Nanobody variants against an AraC-like DNA-binding protein

Target, AraC-like DNA-binding protein (possibly one domain of it): MPSWSIYLTPSATERQLGLCCLGAGEKENSPAHTPERALGCHALVWVSEGRGHLLYGPDRVLHEVRAPAMLTLRAGVVHSHRPETRWRQAWTLFGGPATEALASLGHLDPDRPVCRYSDPRSVDRAFTRLLRVCTTHNAVQTAAALFDLIAQAAPPLSDEVTTQLADLACTPMSVRGYANELGLTVEELREAVRGVTGSTPHELILTTRLSKAKVLLAEEDLPVAAIARRVGYDDPAYFTRLFTARVGMSPTSFRQSGHTTEPVRQARPSR
Starting nanobody: QVQLQESGGGLVQPGGSLRLSCAASGTDIELSDMGWYRQAPGKERELVASIISLDEKFYAESVEGRFTISRDNVKNTLYLQMNSLKPEDTAMYYCRDFLEGSWGQGTQVTVSS

The predicted pose of the binder on its target:
Amino acid sequence: MPSWSIYLTPSATERQLGLCCLGAGEKENSPAHTPERALGCHALVWVSEGRGHLLYGPDRVLHEVRAPAMLTLRAGVVHSHRPETRWRQAWTLFGGPATEALASLGHLDPDRPVCRYSDPRSVDRAFTRLLRVCTTHNAVQTAAALFDLIAQAAPPLSDEVTTQLADLACTPMSVRGYANELGLTVEELREAVRGVTGSTPHELILTTRLSKAKVLLAEEDLPVAAIARRVGYDDPAYFTRLFTARVGMSPTSFRQSGHTTEPVRQARPSR
Amino acid sequence: QVQLQESGGGLVQPGGSLRLSCAASGTDIELSDMGWYRQAPGKERELVASIISLDEKFYAESVEGRFTISRDNVKNTLYLQMNSLKPEDTAMYYCRDFLEGSWGQGTQVTVSS
């Protein structure tokens, strides 16, 4: 595989996309350590073949690397590649204000600079797409490919629990009740939800109930009290206060604004 | 399995104060939406105050500035501090877990001279 690289200089307008690619490429490393350094931007390194270690952070902790693995190198953090065999890798350099939001939402975890994959196919496809589109000078497609790569790099097992919790969210239970229904402790449920959403099970339940309430308000003629019960509340006064606090308008106002202003030729949202 | 036990009610003169407590078991009040209702004789239950995630608080207009909802996550206990009590505050007061829908048994507050 020939080594290659591209370096990009985003315009001020392109940086306003929130996430921009600063460079990308492919290379093979011989089994030699790199000097300790810190980057001025973030990097993702997809190690598709090889093994070794990553020296990472101010405490210079050694993290095992066994391909297929993703290395997340945060801006300003000291690191050194420590291959014990030839590494085959793809890399991208990126920046933008969205990186802090992604970290807060459980992506680009600074405490997990090395992530392994039992099934690397989605990550490999996402990286391959990024490498292809970054040479086209299409900043929007390159930013979209970079967002997708970061999304695909997330650990896949945590999605199942959040999906299951969302499916149960409209049935009234305590968080302990939901955990029991899913065969988890409360702490296991907390960790699974935090890993995917960056938030709590309570917040996921709340936002799911409100999302389903919005659909019912937009698409059904049900009274607000009936909608409240369908999403897990038998007190319409409380539901109305909660909805207003979180959505910014009452359920009645939401129905009137969304229902009466929908263009005739728009398709209705999928159920 | 969720159990809510209210206490702290009683007889008080107008202008007085009471602090209601709601001890919870089977739920973590930190991970839930909690509130206080009251029911005066011959009337329907009405929401008085609630506290939801990130300690967002709501109060009915009739009690705004006089009542304060709070919680102690270590004791797993919800509170309602009631100041400047009026005869129209006379009611049975109930604690509620909104996420699961449970009610407590209630504690009586009577404001009379």

Both chains were numbered sequentially from the first residue shown. AraC-family proteins typically regulate transcription, gripping DNA through helix-turn-helix motifs. The binding effects described here, however reasonable they sound, were computed, as were the structures; none was measured.

The site combined helices and loops. Helical residues Val175, Arg176, Arg190, His202, Ile205, Leu206, Arg209, Tyr238, Arg241, Leu242 and Arg246 formed most of it, and two loops, Pro172 to Ser174 and Gly232 to Asp235, completed it. It was rich in arginine, with an acidic patch at Asp234 and Asp235. In the starting model, the nanobody's Asp28 and Glu56 formed salt bridges with the target's Arg176 and Arg246, while its Arg96 paired with the target's Asp234. Between these charges, the nanobody's Phe58, Phe98 and Leu99 covered Arg241, Tyr238 and the His202–Ile205 helix. This design was the first parent. Each variant was compared with the parent of the moment and replaced it only if predicted to bind better.

1. The first variant carried four mutations: L31I in CDR1, I52A and S53I in CDR2, and E100L in CDR3. It was a far poorer predicted binder, and the parent stayed. In the parent, Leu31 lay against the target's Val175 and Arg190, Ile52 touched Tyr238, Ser53 hydrogen-bonded to Arg246, and Glu100 rested on Met173 and Ser174. The model could not place the variant reliably, so there were no new contacts to read and no way to say which mutation did the harm.

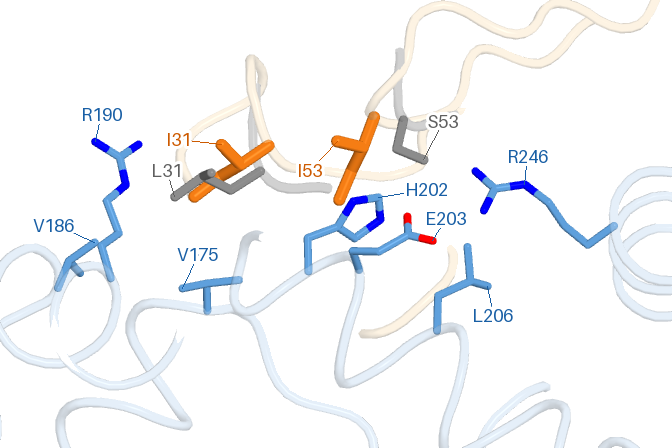
L31I and S53I, with the variant laid onto the parent's pose: old side chains gray, new ones orange, and the target's Val175, Val186, Arg190, His202, Glu203, Leu206 and Arg246 blue. Each close-up shows one of several predicted models, with close polar atoms joined by dashes; the text follows the consensus of the predictions, so the two can differ.

2. The second variant had a single mutation, E100D, in CDR3. It was a better predicted binder and became the parent. Glu100 had sat against the target's Met173 and Ser174, and Asp100 touched the same two residues. The charge was unchanged and the side chain one carbon shorter. Perhaps the smaller residue suited this loop better, but the contacts alone did not explain the gain.

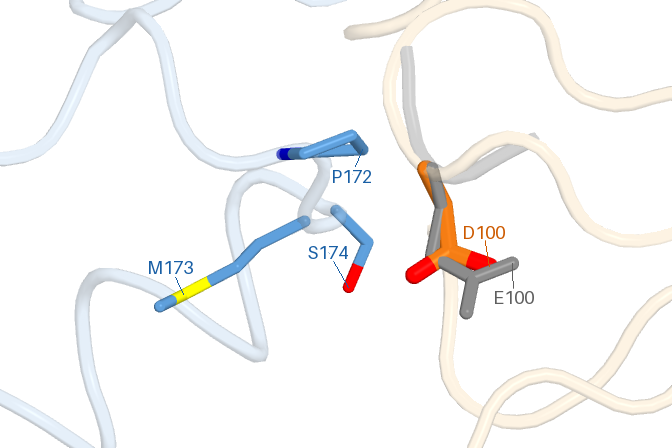
E100D beside the target's Pro172, Met173 and Ser174.

3. Next came D28Q in CDR1 together with F58W in CDR2. This variant was predicted to bind far more weakly than the parent, which was kept. Asp28 had formed a salt bridge with the target's Arg176; Gln28 made only light contact with Val186 and Arg190. Trp58 still covered Arg241, as Phe58 had, but the nanobody's Leu47 lost its own contact with that arginine. Glutamine has no charge to offer an arginine, which may account for part of the loss, though F58W was never separated from it.

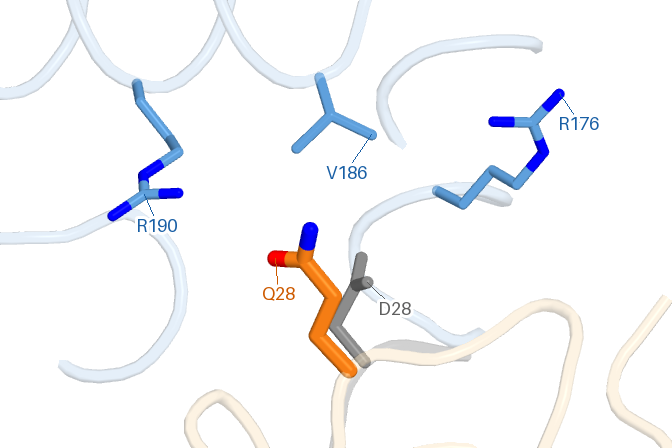
D28Q beside the target's Arg176, Val186 and Arg190.

4. The fourth variant paired two CDR3 mutations, F98L and G101Q. It was a better predicted binder than the parent and took its place. Leu98 kept the contact with the target's Tyr238 that Phe98 had made. Gly101 had made no lasting contact, whereas Gln101 lay on Pro172 and its side chain hydrogen-bonded to the backbone of Gly232 and Asp234. Leu47 moved from Arg241 to Tyr238. The new glutamine contacts may have helped, since glycine has no side chain to make them, but the two mutations were not tested apart.

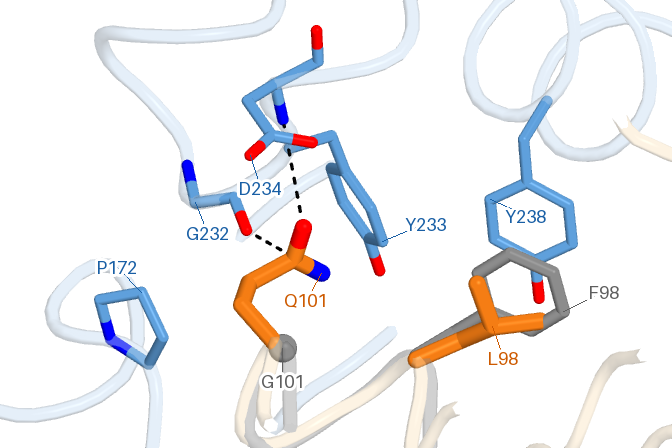
F98L and G101Q beside the target's Pro172, Gly232, Tyr233, Asp234 and Tyr238.

5. D33N, in CDR1, was then tried alone. The result was a much poorer predicted binder, so the parent carried on. Asp33 had hydrogen-bonded to the target's His202 and Tyr238 and lay against His202. Asparagine is similar in size and can also hydrogen-bond, yet the model found no trustworthy placement for this variant. The contacts therefore left the size of the drop unexplained.

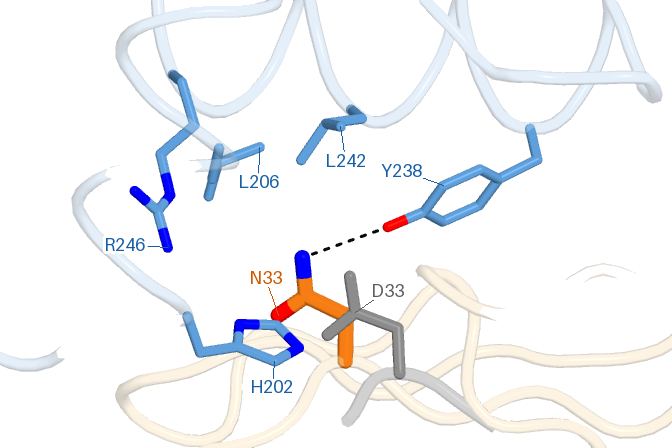
D33N beside the target's His202, Leu206, Tyr238, Leu242 and Arg246.

6. The same position was changed again, this time by D33L. This too was a far poorer predicted binder, and the parent held. The residue lost was the same Asp33, with its hydrogen bonds to the target's His202 and Tyr238. No dependable pose emerged for Leu33, but a likely reason is simple: leucine's side chain cannot hydrogen-bond, so both polar partners would have gone unsatisfied.

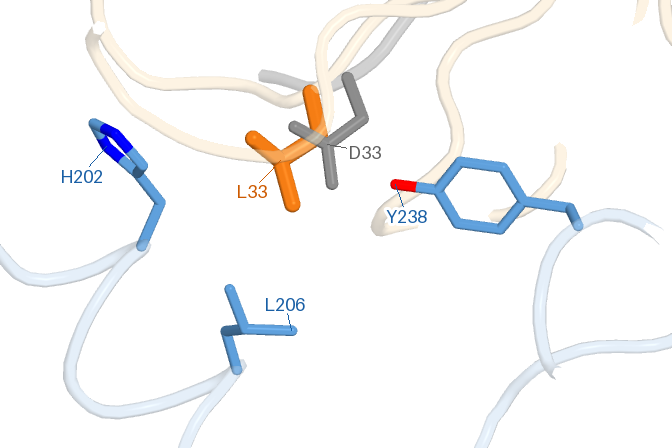
D33L beside the target's His202, Leu206 and Tyr238.

7. The seventh variant joined F58L in CDR2 to L99Y in CDR3. Its predicted binding was far poorer, and the parent remained. Phe58 had covered the target's Arg241 and Ala245; Leu58 reached only Arg241. Leu99 had sat among Ser174, His202 and Ile205, with its backbone hydrogen-bonded to Arg209. Tyr99 kept His202 and Ile205, added hydrogen bonds to His202 and its backbone, and formed a backbone-to-backbone bond with Met173, but the link to Arg209 was gone. Elsewhere, Leu47 gained Arg241 and Ile52 gained Tyr238 and Leu242, while Gln101 lost its bond to the backbone of Asp234. More contacts did not mean better predicted binding here; the larger, polar tyrosine may have suited this spot poorly, though F58L shares the blame.

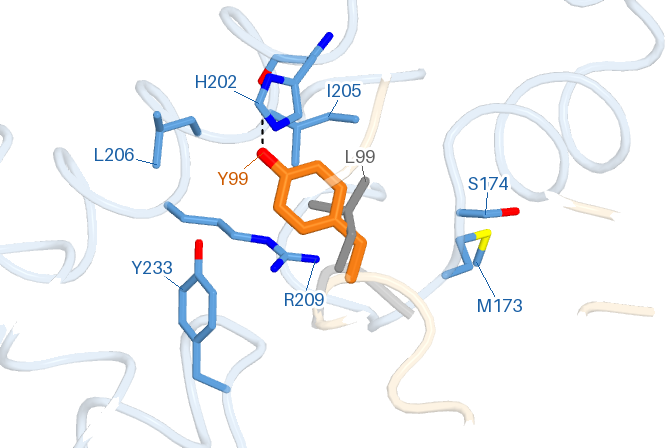
L99Y beside the target's Met173, Ser174, His202, Ile205, Leu206, Arg209 and Tyr233.

8. L31D, in CDR1, was tested by itself. It gave a better predicted binder, which became the parent. Leu31 had been resting on the target's Val175. Asp31 kept that contact and added a salt bridge with Arg190. An acid facing an arginine is a natural match, and because this mutation stood alone, the predicted gain belongs to it.

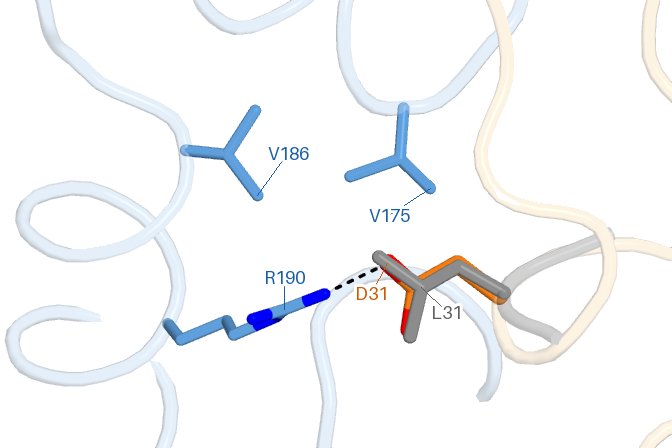
L31D beside the target's Val175, Val186 and Arg190.

9. On this new parent, D33N was tried once more. It was again a poorer predicted binder, though the verdict was milder than before, and the parent stayed. Asn33 kept the hydrogen bond to the target's His202 but lost the one to Tyr238, while Gln101 gained a contact with Gly232. The missing Tyr238 bond is a plausible cause.

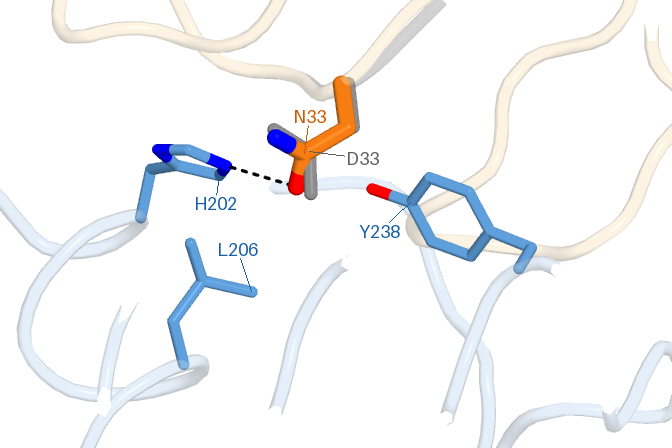
D33N beside the target's His202, Leu206 and Tyr238.

10. The tenth variant carried S53T in CDR2. As a predicted binder it was about equal to the parent, which was retained. Ser53 had only grazed the target's His202, Glu203, Leu206 and Arg246; Thr53 sat more firmly on His202. The extra methyl group seems to have bought little.

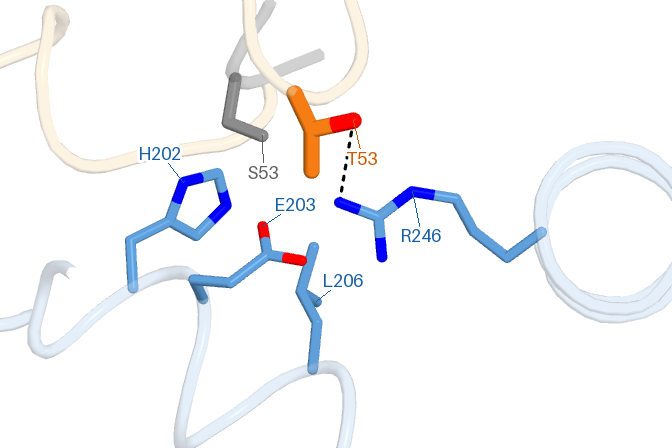
S53T beside the target's His202, Glu203, Leu206 and Arg246.

11. Four mutations came together next: E30I and D33N in CDR1, L54E in CDR2 and D100S in CDR3. The variant was a better predicted binder and became the parent. Glu30 had made no lasting contact, and Ile30 only brushed the target's His202. Asn33 this time kept hydrogen bonds to both His202 and Tyr238. Position 54 had no lasting contact before or after. Ser100 stayed on Met173, as Asp100 had. Nearby, the backbone of Gly26 gained a hydrogen bond to Ser174, and Gln101 gained Tyr233. Those additions may have contributed, but the gain cannot be assigned to any one mutation.

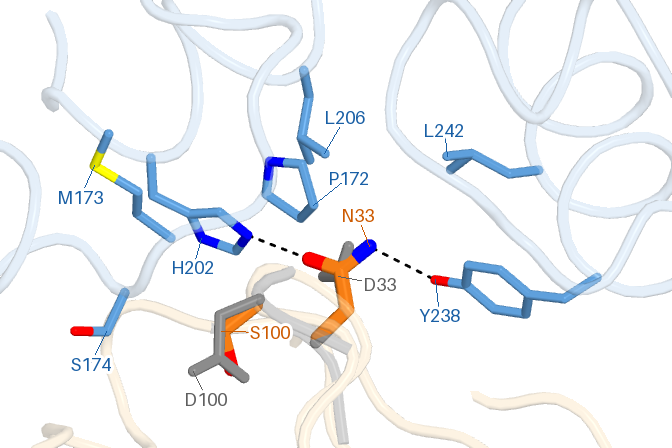
D33N and D100S beside the target's Pro172, Met173, Ser174, His202, Leu206, Tyr238 and Leu242.

12. Another set of four followed: I52A and F58V in CDR2, L99W and Q101N in CDR3. It was a far poorer predicted binder, leaving the parent in place. Ile52 had lightly touched several helical residues of the target, including Tyr238 and Leu242. Phe58 had covered Arg241, and Leu99 had sat on His202, Ile205 and Arg209, with its backbone bonded to Arg209. Gln101 had lain on Pro172, Tyr233 and Asp234 while bonding to the backbone of Gly232 and Asp234. The variant had no credible pose, so the failure could not be traced to one change.

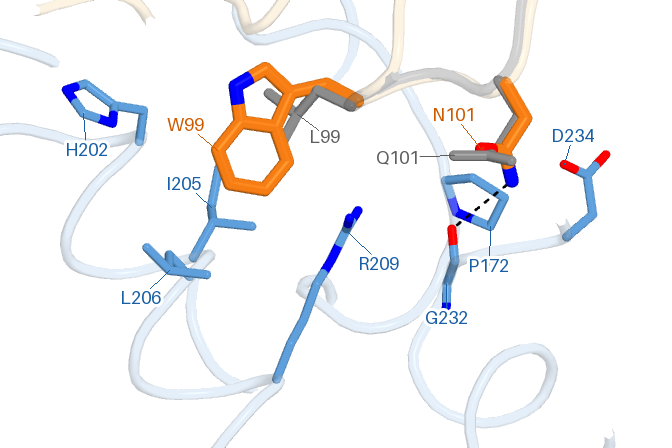
L99W and Q101N beside the target's Pro172, His202, Ile205, Leu206, Arg209, Gly232 and Asp234.

13. S50G, in CDR2, was a single mutation. The variant and its parent were predicted to bind about equally well, and the parent was kept. Ser50 had merely grazed the target's Tyr238, and Gly50 made no lasting contact. Around it, Ile52 gained Leu242, Phe58 gained Tyr238, and the backbone of Tyr59 bonded to Arg241, while Gly26 lost its bond to Ser174. These shifts may have roughly cancelled out.

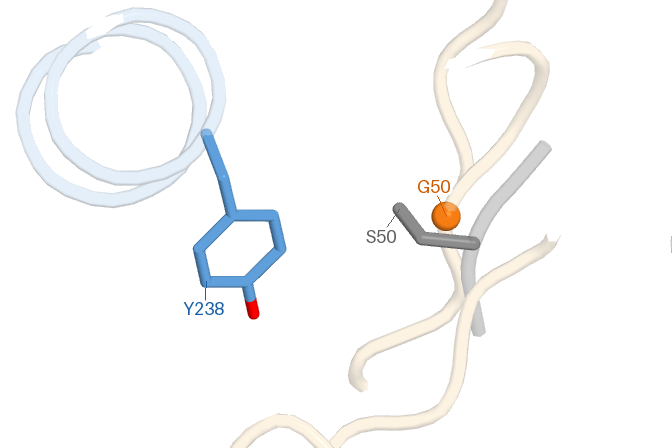
S50G beside the target's Tyr238.

14. S100Y, in CDR3, was also made alone. It was a poorer predicted binder, and the parent was not replaced. Ser100 had touched the target's Met173; Tyr100 touched both Met173 and Ser174. Meanwhile Gly26 lost its bond to Ser174, Asn33 its bond to His202, and Leu99 its contact with His202. The bulky ring may have disturbed these neighbors, costing more than it added.

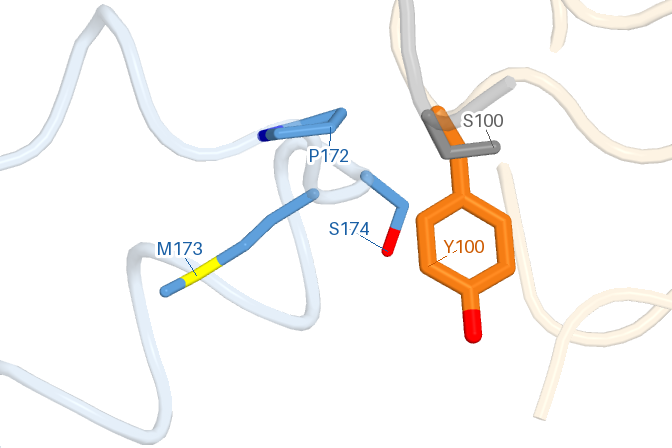
S100Y beside the target's Pro172, Met173 and Ser174.

The overall best was therefore variant 11, a far better predicted binder than the starting design, with a confidently modelled interface.

Final nanobody: QVQLQESGGGLVQPGGSLRLSCAASGTDIIDSNMGWYRQAPGKERELVASIISEDEKFYAESVEGRFTISRDNVKNTLYLQMNSLKPEDTAMYYCRDLLSQSWGQGTQVTVSS

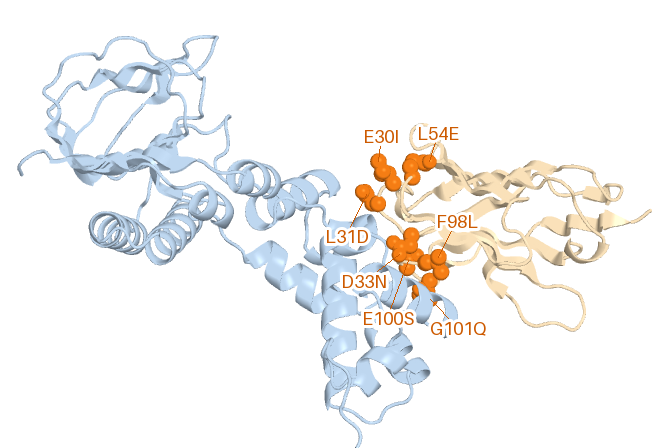
The whole final complex, with the target pale blue, the binder pale orange, and side chains that differ from the start as orange spheres.

What, then, does this target want from a binder? The predictions favor acids in CDR1 facing the arginines. Asp31 was supported by a test of its own, and Asp28, which bridges Arg176 and Arg190 in the final model, looks worth keeping, although its replacement was tested only alongside F58W. Position 33 needs a side chain that can hydrogen-bond to His202 and Tyr238. Aspartate did better than asparagine when that swap was made alone, asparagine was accepted within a successful group, and leucine did badly.

In CDR3, the predictions favor a small residue at 100, where tyrosine did worse, and glutamine at 101, reaching the backbone of the Gly232–Asp234 loop, though its benefit was never separated from that of Leu98. Leu98 and Leu99 supply the greasy contacts, with Leu98 against Tyr238 and Leu99 over His202, Ile205 and Arg209. Aromatic replacements at 99 appeared only in groups that failed, so caution there is sensible but not proven. The same goes for replacing Phe58, which covers Arg241. Positions 50 and 53 tolerated small changes and offer little leverage. Glu56 with Arg246, Arg96 with Asp234, and Tyr37 with Asp235 were never varied; their matched chemistry argues for leaving them alone. Above all, avoid giving up a charge or hydrogen bond at this polar, arginine-rich surface merely to gain bulk.